The surface covered by the binder in this study was built from helices and the loops between them, on a MerR family transcriptional regulator from Actinomycetes. It was a mixed surface, in which acidic and basic side chains surrounded a smaller nonpolar area. The binder was a nanobody, numbered sequentially along the chain shown. Both the structures and the verdicts on binding described here were computed from predicted models; nothing was measured.

Target sequence: MRIGELSRRTGVSPRLLRYYEEQGLLRSERDANGYRRYHPGAAERVGRIREFLAAGMTTETIRTLLPCAQGGPGLLTCEHSVQVMGDELARLDEQMAELRRRKEALLGVTKAMDARRREDEALAGAALRSA

Starting nanobody: EVQLVESGGGLVQPGGSLRLSCAASGYTSSIEAYGWYRQAPGKGREFVAAIFTGDITLYADSVKGRFTISRDNSKNTVYLQMNSLRAEDTAVYYCAATTWGDSGEYYWGQGTQVTVSS

Predicted starting complex, target first:
């Protein structure tokens, strides 16, 4: 199929489809007139690319998963894809832990600032009452 | 259509090294990725290493740091350098390839025996 038909079937712009090709996620052949032609399975493959991107995966990681995809969505048969998914989940857990640590640090600073502000207000209020 | 032929297997002592080769022929321009798999007697076939477009590599945890996958596109050949071999690495090693446009179909070689023993 040509890029226009693939775009219509997938809801993905021709520009984004060309980007997927540049990233090694999708492949086309050139026909006699120089137009891109995609394998009949390309629409399903674009769907998988979009699923993995929605999960926050990098194009590099997605490249390792796509050669092993079979049939409909969610059917992965390559043993290495289990390892890749596990590694990706571990990476996400690590990022969540780091963000949590950063939030707790900022909360600590905020608490210290609020305590100082309340002390300053109390001192100012005490000075006024003694007048 | 793609054909794969492995070579380089043999008998080696624990701690030794071997380099496996996989020569691809036929429609090799259609190959998207290569992989090495292994099968020990009485067990299922397990993933060892893979090499993808842009020479991105992936390894099973059991072989990381000991095995290296590489390729020479000018010779249509994929290699597996195996160092620090252990008895547990004893298996028939298979080369595999997947092609663009095919959903999950692998082409397989005939396998080459690696035996790690004294």
């Amino acid at each position: 199929m040509r890029i226009g038909e693939l775009s219509r079937r997938t809801g993905v712009s021709p520009r984004l489809l060309r980007y997927y090709e540049e990233q090694g996620l999708l492949r086309s052949e050139r026909d006699a007139n120089g137009y891109r032609r995609y394998h009949p399975g390309a629409a399903e493959r674009v769907g998988r690319i979009r699923e993995f991107l929605a999960a926050g995966m990098t194009t590099e990681t997605i490249r390792t998963l796509l050669p092993c995809a079979q049939g409909g969505p969610g059917l992965l048969t390559c043993e290495h894809s289990v390892q890749v998914m596990g590694d990706e989940l571990a990476r996400l857990d690590e990022q969540m832990a780091e963000l949590r640590r950063r939030k707790e640090a900022l909360l600590g600073v905020t608490k210290a600032m609020d305590a100082r502000r309340r002390e300053d207000e109390a001192l100012a209020g005490a000075a006024l009452r003694s007048a | 259509e793609v054909q794969l032929v492995e070579s380089g297997g043999g008998l080696v002592q624990p701690g030794g090294s071997l380099r496996l080769s996989c020569a691809a022929s036929g429609y090799t321009s259609s190959i998207e990725a290569y992989g090495w798999y292994r099968q020990a007697p009485g067990k299922g076939r397990e993933f060892v290493a893979a090499i993808f477009t842009g020479d991105i590599t992936l390894y099973a945890d059991s072989v990381k740091g000991r095995f290296t996958i590489s390729r020479d596109n000018s010779k249509n050949t994929v290699y597996l350098q195996m160092n620090s071999l252990r008895a547990e690495d004893t298996a028939v090693y298979y080369c595999a390839a997947t092609t663009w446009g095919d959903s999950g179909e692998y082409y397989w070689g005939q396998g080459t025996q690696v035996t790690v023993s004294s």

In the starting model, the first binder loop (CDR1) lay near target R27, R45 and P67. The second (CDR2) ran along a helical face that included E60, R63, T64, P67 and H80. The third (CDR3) reached R27, H39 and the stretch from C68 to Q70. Framework residue F47 rested against target E79 and H80.

The first trial combined S30G+E32P in CDR1. Binder S30 made only slight contact with target R27, whereas E32 formed a salt bridge with R45 and also lay against P67. Predicted binding was weaker, and the starting design remained the best design so far. The changed loop could not be placed with confidence. Proline has no charge with which to answer R45, which may explain part of the loss, although the two changes were not separated.

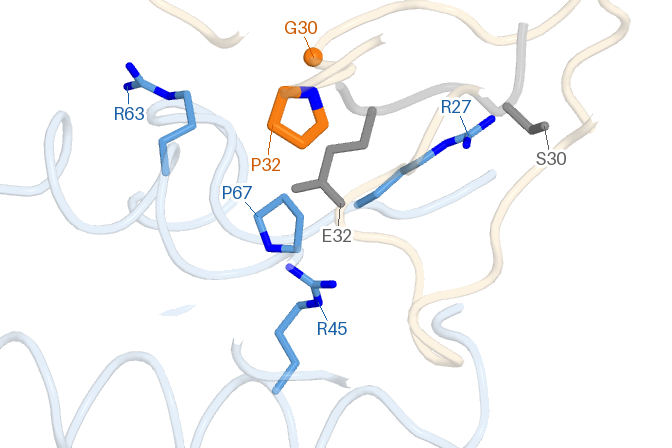
Binder changes S30G and E32P, with the old side chains in gray, the new ones in orange and target residues R27, R45, R63 and P67 in blue. Only one of the repeated predictions is pictured each time, with dashes for its possible hydrogen bonds; only those that persist from model to model count as bonds in the text.

The second trial moved to CDR2 with T53S+I56F. The backbone of T53 hydrogen-bonded to target R63, and the I56 side chain lay against E60 and R63. By the score the variant was inferior, so neither change was kept. No reliable contacts could be read for the new residues. The larger aromatic ring of F56 perhaps suited this charged pair poorly, but T53S may have contributed.

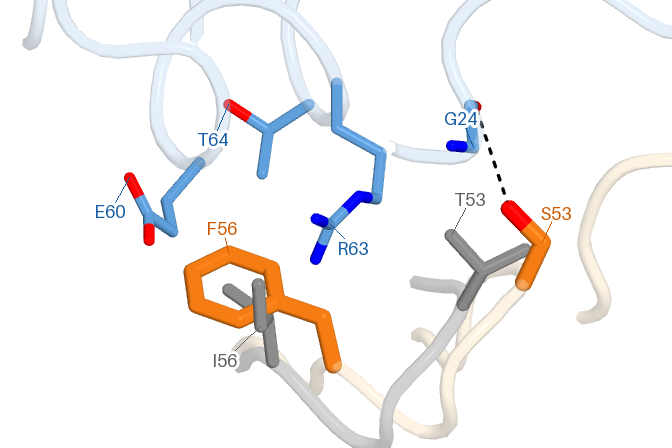
Binder changes T53S and I56F beside target residues G24, E60, R63 and T64.

In the third trial, A33P in CDR1 was joined with G54S in CDR2. A33 sat against target P67, and G54 only grazed R63. Predicted affinity fell, and the best design so far was again unchanged. The model did not settle on a dependable arrangement for either residue, so the contacts do not explain the result.

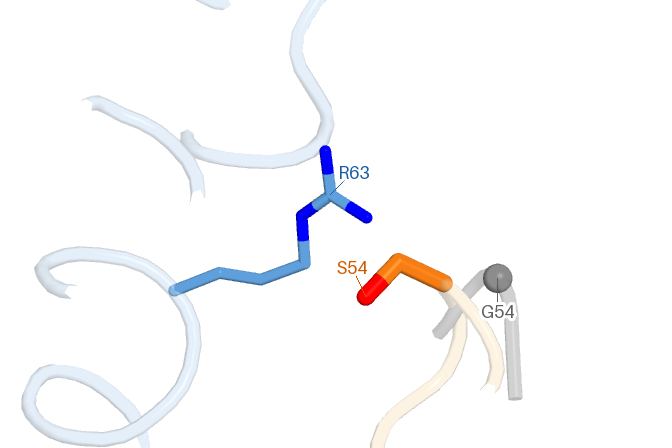
Binder change G54S near target R63, with the variant laid onto the earlier design's pose.

The fourth trial tested S29T+F52S. S29 used its backbone to hydrogen-bond to target R27, while the ring of F52 covered T64, P67 and H80. The pair was predicted to diminish binding and was not carried forward. The new contacts were too uncertain to interpret. Serine is much smaller than phenylalanine and has no ring, so lost cover over P67 and H80 is a plausible cause, though S29T was not tested apart from it.

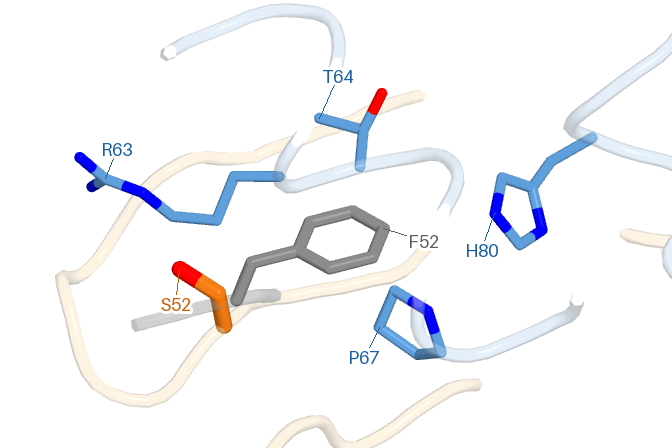
Binder change F52S near target residues R63, T64, P67 and H80, with the variant laid onto the earlier design's pose.

The fifth trial returned to E32, now as E32G, together with G101M in CDR3. E32 still held its salt bridge with target R45 and its contact with P67; the backbone of G101 hydrogen-bonded to H39. Predicted binding was weaker than for the best design so far, which stood. Neither new residue had a trustworthy placement. As with proline, glycine at position 32 removes the negative charge facing R45, a likely but unisolated contribution.

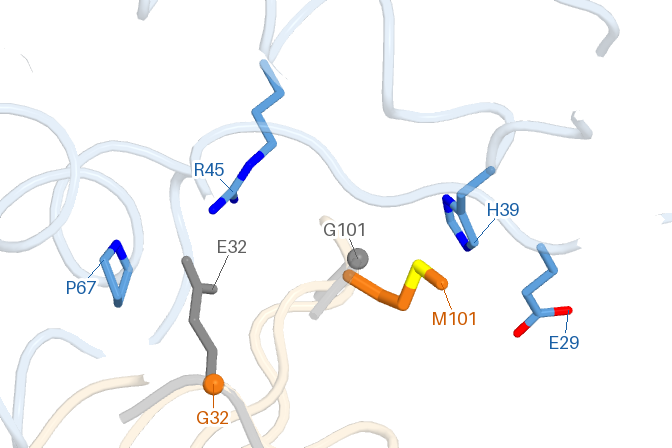
Binder changes E32G and G101M with target residues E29, H39, R45 and P67.

The sixth trial paired F52L with Y106F. F52 covered target T64, P67 and H80, and Y106 in CDR3 lay against C68 and C78. The variant proved inferior by the score, leaving the starting design in place. Its interface was not predicted clearly enough to list new contacts. Leucine keeps position 52 nonpolar but lacks an aromatic ring, which may matter there; the effect of Y106F alone remained unknown.

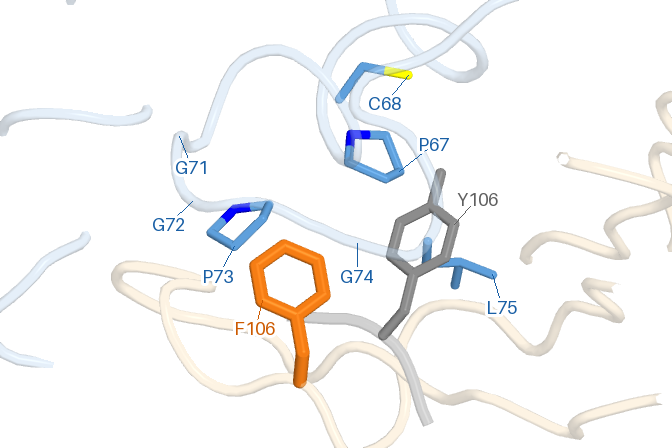
Binder change Y106F around target residues P67, C68, G71, G72, P73, G74 and L75.

The seventh trial kept an aromatic residue at position 52 with F52Y and added G104W in CDR3. F52 had the same three target neighbors as before, while G104 hydrogen-bonded through its backbone to A69 and Q70. Predicted affinity fell, and both changes were dropped. The model offered no firm contacts for either. Tryptophan is far bulkier than glycine and may have crowded the close backbone contact at position 104, but the trial could not assign the loss to one change.

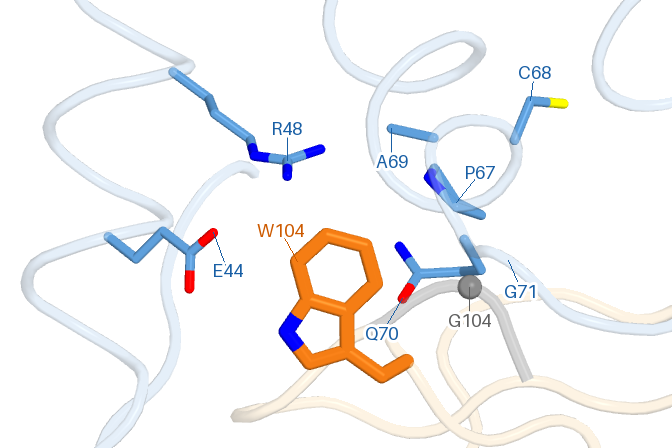
Binder change G104W with target residues E44, R48, P67, C68, A69, Q70 and G71.

The eighth trial made three changes, T53N+G54N+E105R. T53 contributed its backbone hydrogen bond to target R63, G54 made slight contact with the same residue, and E105 had no lasting contact with the target. Together they were predicted to diminish binding, and the starting design remained the reference. The altered loops had no confident placement, and the contacts gave no clear reason for the loss.

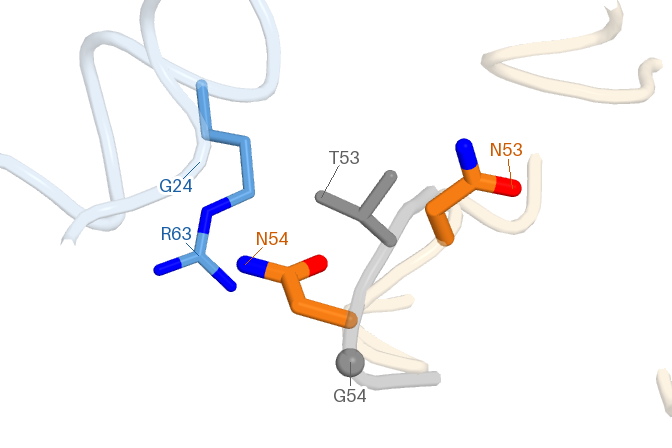
Binder changes T53N and G54N near target residues G24 and R63, with the variant laid onto the earlier design's pose.

The ninth trial combined G54R+I56T in CDR2. G54 still did little beyond grazing target R63, and I56 lay against E60 and R63. Predicted affinity rose by a large margin, and the pair became the best design so far. The R54 side chain now hydrogen-bonded to the backbone of E22 and lay over Q23 and R63, despite its like charge close to R63. T56 hydrogen-bonded to R63, F52 also touched R63, and the T53 side chain gained a hydrogen bond to the backbone of G24. The new polar contacts probably suited this charged edge better than glycine and isoleucine had, but the pair was not divided.

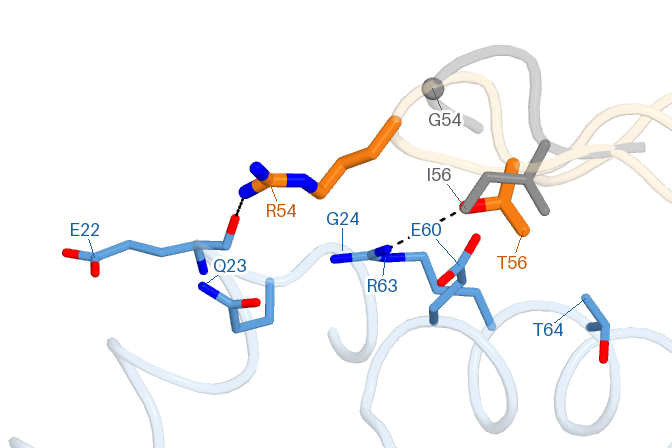
Binder changes G54R and I56T among target residues E22, Q23, G24, E60, R63 and T64.

The tenth trial, built on R54 and T56, tested S29D+A33F in CDR1. S29 made its backbone hydrogen bond to target R27, and A33 rested against P67. Predicted binding was far weaker, so the changes were discarded. No dependable contacts emerged for D29 or F33. Phenylalanine is much larger than alanine and may have been too bulky beside P67, though S29D could also have contributed.

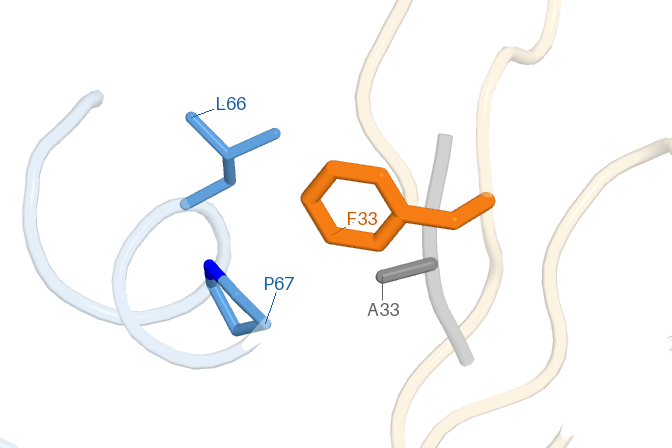
Binder change A33F near target residues L66 and P67.

The eleventh trial repeated A33F, this time with W100E in CDR3. A33 again touched target P67, while the broad ring system of W100 covered L25, L26, R27 and R45. By the score this variant was far inferior, and the best design so far kept both original residues. The new side chains could not be placed reliably. Glutamate might answer the nearby arginines, but it lacks the nonpolar surface that tryptophan offered the leucines, a possible reason for part of the loss.

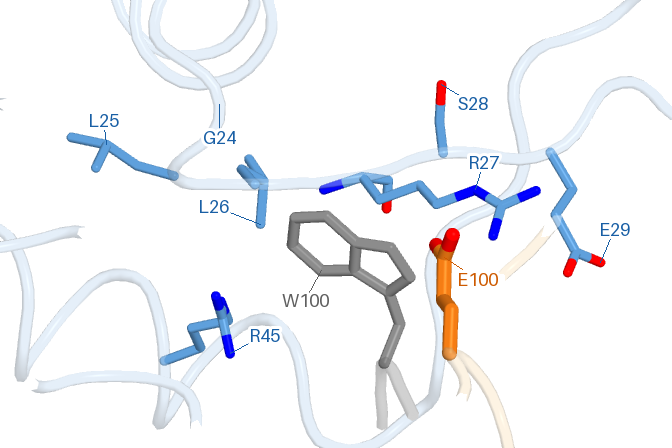
Binder change W100E with target residues G24, L25, L26, R27, S28, E29 and R45, with the variant laid onto the earlier design's pose.

The twelfth trial joined A33L+F52Y+G101N. A33 contacted target P67; F52 covered R63, T64 and P67; and G101 had only slight contact with H39. The combination was predicted to diminish binding greatly, and R54 and T56 were retained without these additions. L33 still met P67, Y52 gained a hydrogen bond to the backbone of T64, and N101 lay against H39. T56 also touched E60, but T53 lost its contact with G24 and the whole pose shifted. The larger leucine may have helped to cause that shift, but the added local contacts do not explain the large loss.

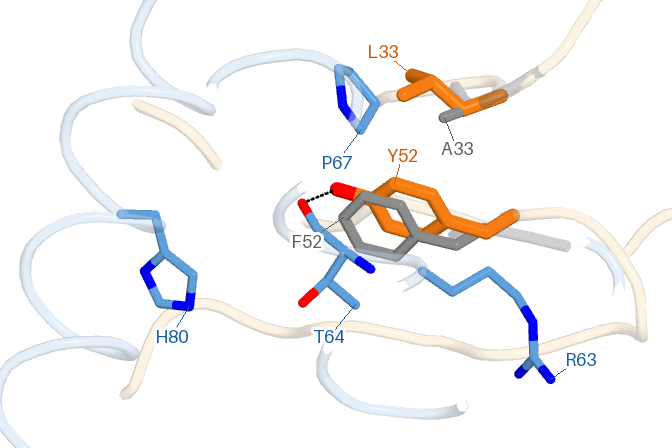
Binder changes A33L and F52Y around target residues R63, T64, P67 and H80.

The thirteenth trial tried Y27R+F52Y+T56D. Y27 hydrogen-bonded to target E29, F52 lay over R63, T64 and P67, and T56 hydrogen-bonded to R63. Predicted affinity dropped sharply, and none of the changes was adopted. R27 of the binder kept no steady target contact, Y52 no longer reached R63, and T53 lost G24. D56 formed a salt bridge with R63 but also placed a like charge close to E60. That repulsion may have offset the new attraction, although three changes were made at once.

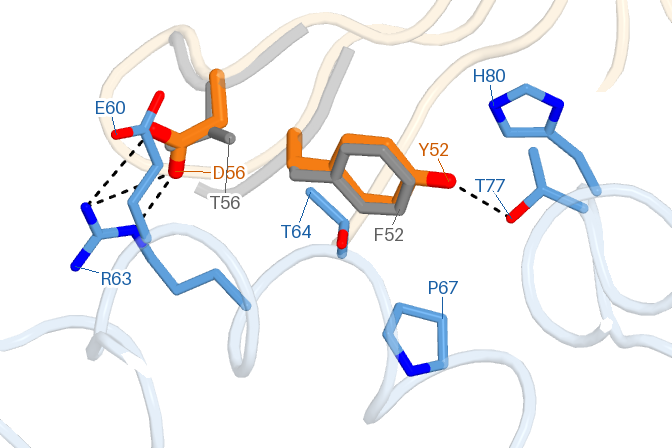
Binder changes F52Y and T56D with target residues E60, R63, T64, P67, T77 and H80.

The fourteenth trial combined F52Y+L58G+G101Y. F52 covered target R63, T64 and P67, L58 lay against H80 and V84, and G101 barely met H39. The variant was superior by the score, a plain gain, and all three changes joined R54 and T56 in the best design so far. Y52 kept its earlier neighbors and added H80, with a hydrogen bond to it. G58 retained only slight contact with H80. Y101 spread across L26, R27, H39, G41, A42 and R45 and hydrogen-bonded to the backbone of R27. The broad new contact of Y101 probably outweighed what L58 gave up, but the shares of the three changes were not isolated.

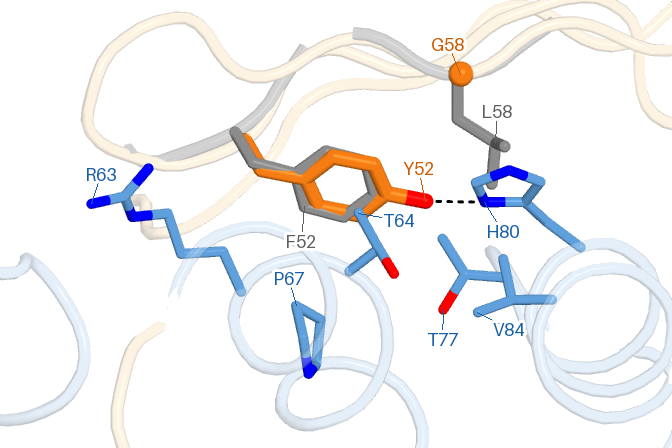
Binder changes F52Y and L58G with target residues R63, T64, P67, T77, H80 and V84.

The fifteenth trial altered the same three positions through Y52R+G58S+Y101I. Y52 met target R63, T64, P67 and H80, G58 merely brushed H80, and Y101 made the broad contact just described. Predicted binding was far weaker, and the best design so far was left intact. The model gave no reliable placement for the replacements. R52 would bring positive charge toward R63, and I101 would lack an aromatic ring and a hydroxyl group; either could have contributed.

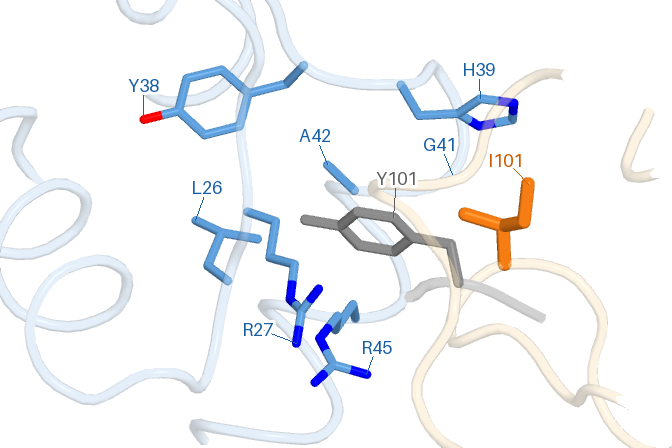
Binder change Y101I with target residues L26, R27, Y38, H39, G41, A42 and R45.

The overall best was therefore the design from the fourteenth trial, which carried F52Y, G54R, I56T, L58G and G101Y relative to the start. Its predicted binding was far stronger than that of the starting design, with moderate confidence in the modelled interface.

Final nanobody: EVQLVESGGGLVQPGGSLRLSCAASGYTSSIEAYGWYRQAPGKGREFVAAIYTRDTTGYADSVKGRFTISRDNSKNTVYLQMNSLRAEDTAVYYCAATTWYDSGEYYWGQGTQVTVSS

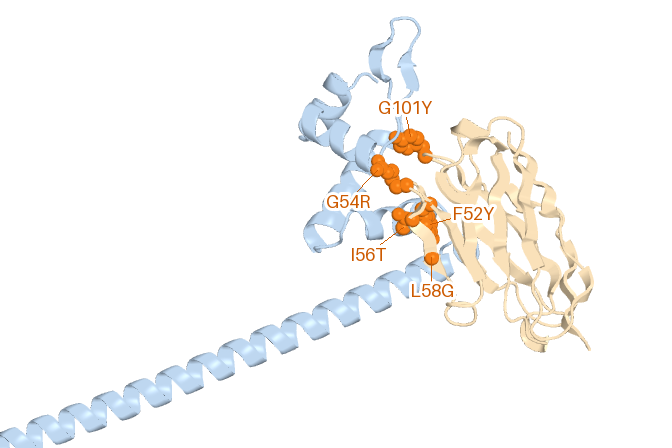
The whole final complex, with the target in pale blue, the binder in pale orange and the side chains that differ from the start shown as orange spheres.

For this target, the predictions favored a CDR2 with polar reach at its edge and an aromatic residue nearer its center. R54 and T56 arrived together in the large gain, reaching the E22 backbone and R63 respectively; phenylalanine and aspartate at position 56 both appeared in losing combinations. At position 52, serine, leucine and arginine accompanied losses. Tyrosine was favored only in the company of G58 and Y101, having also appeared in losing combinations, so it was not a dependable gain by itself.

In CDR3, the predictions favored broad aromatic side chains at positions 100 and 101, over the target's L26, R27 and R45. Methionine, asparagine and isoleucine at position 101 all occurred in losing trials, as did glutamate at 100. In CDR1, they favored keeping the acidic E32 opposite R45 and the small A33 beside P67, since every tested replacement at either position came with a loss. The cautions are to avoid bulk at A33, a second negative charge near E60, and the loss of aromatic cover near P67. Because every trial combined changes, these remain preferences of the model rather than proven effects of single residues.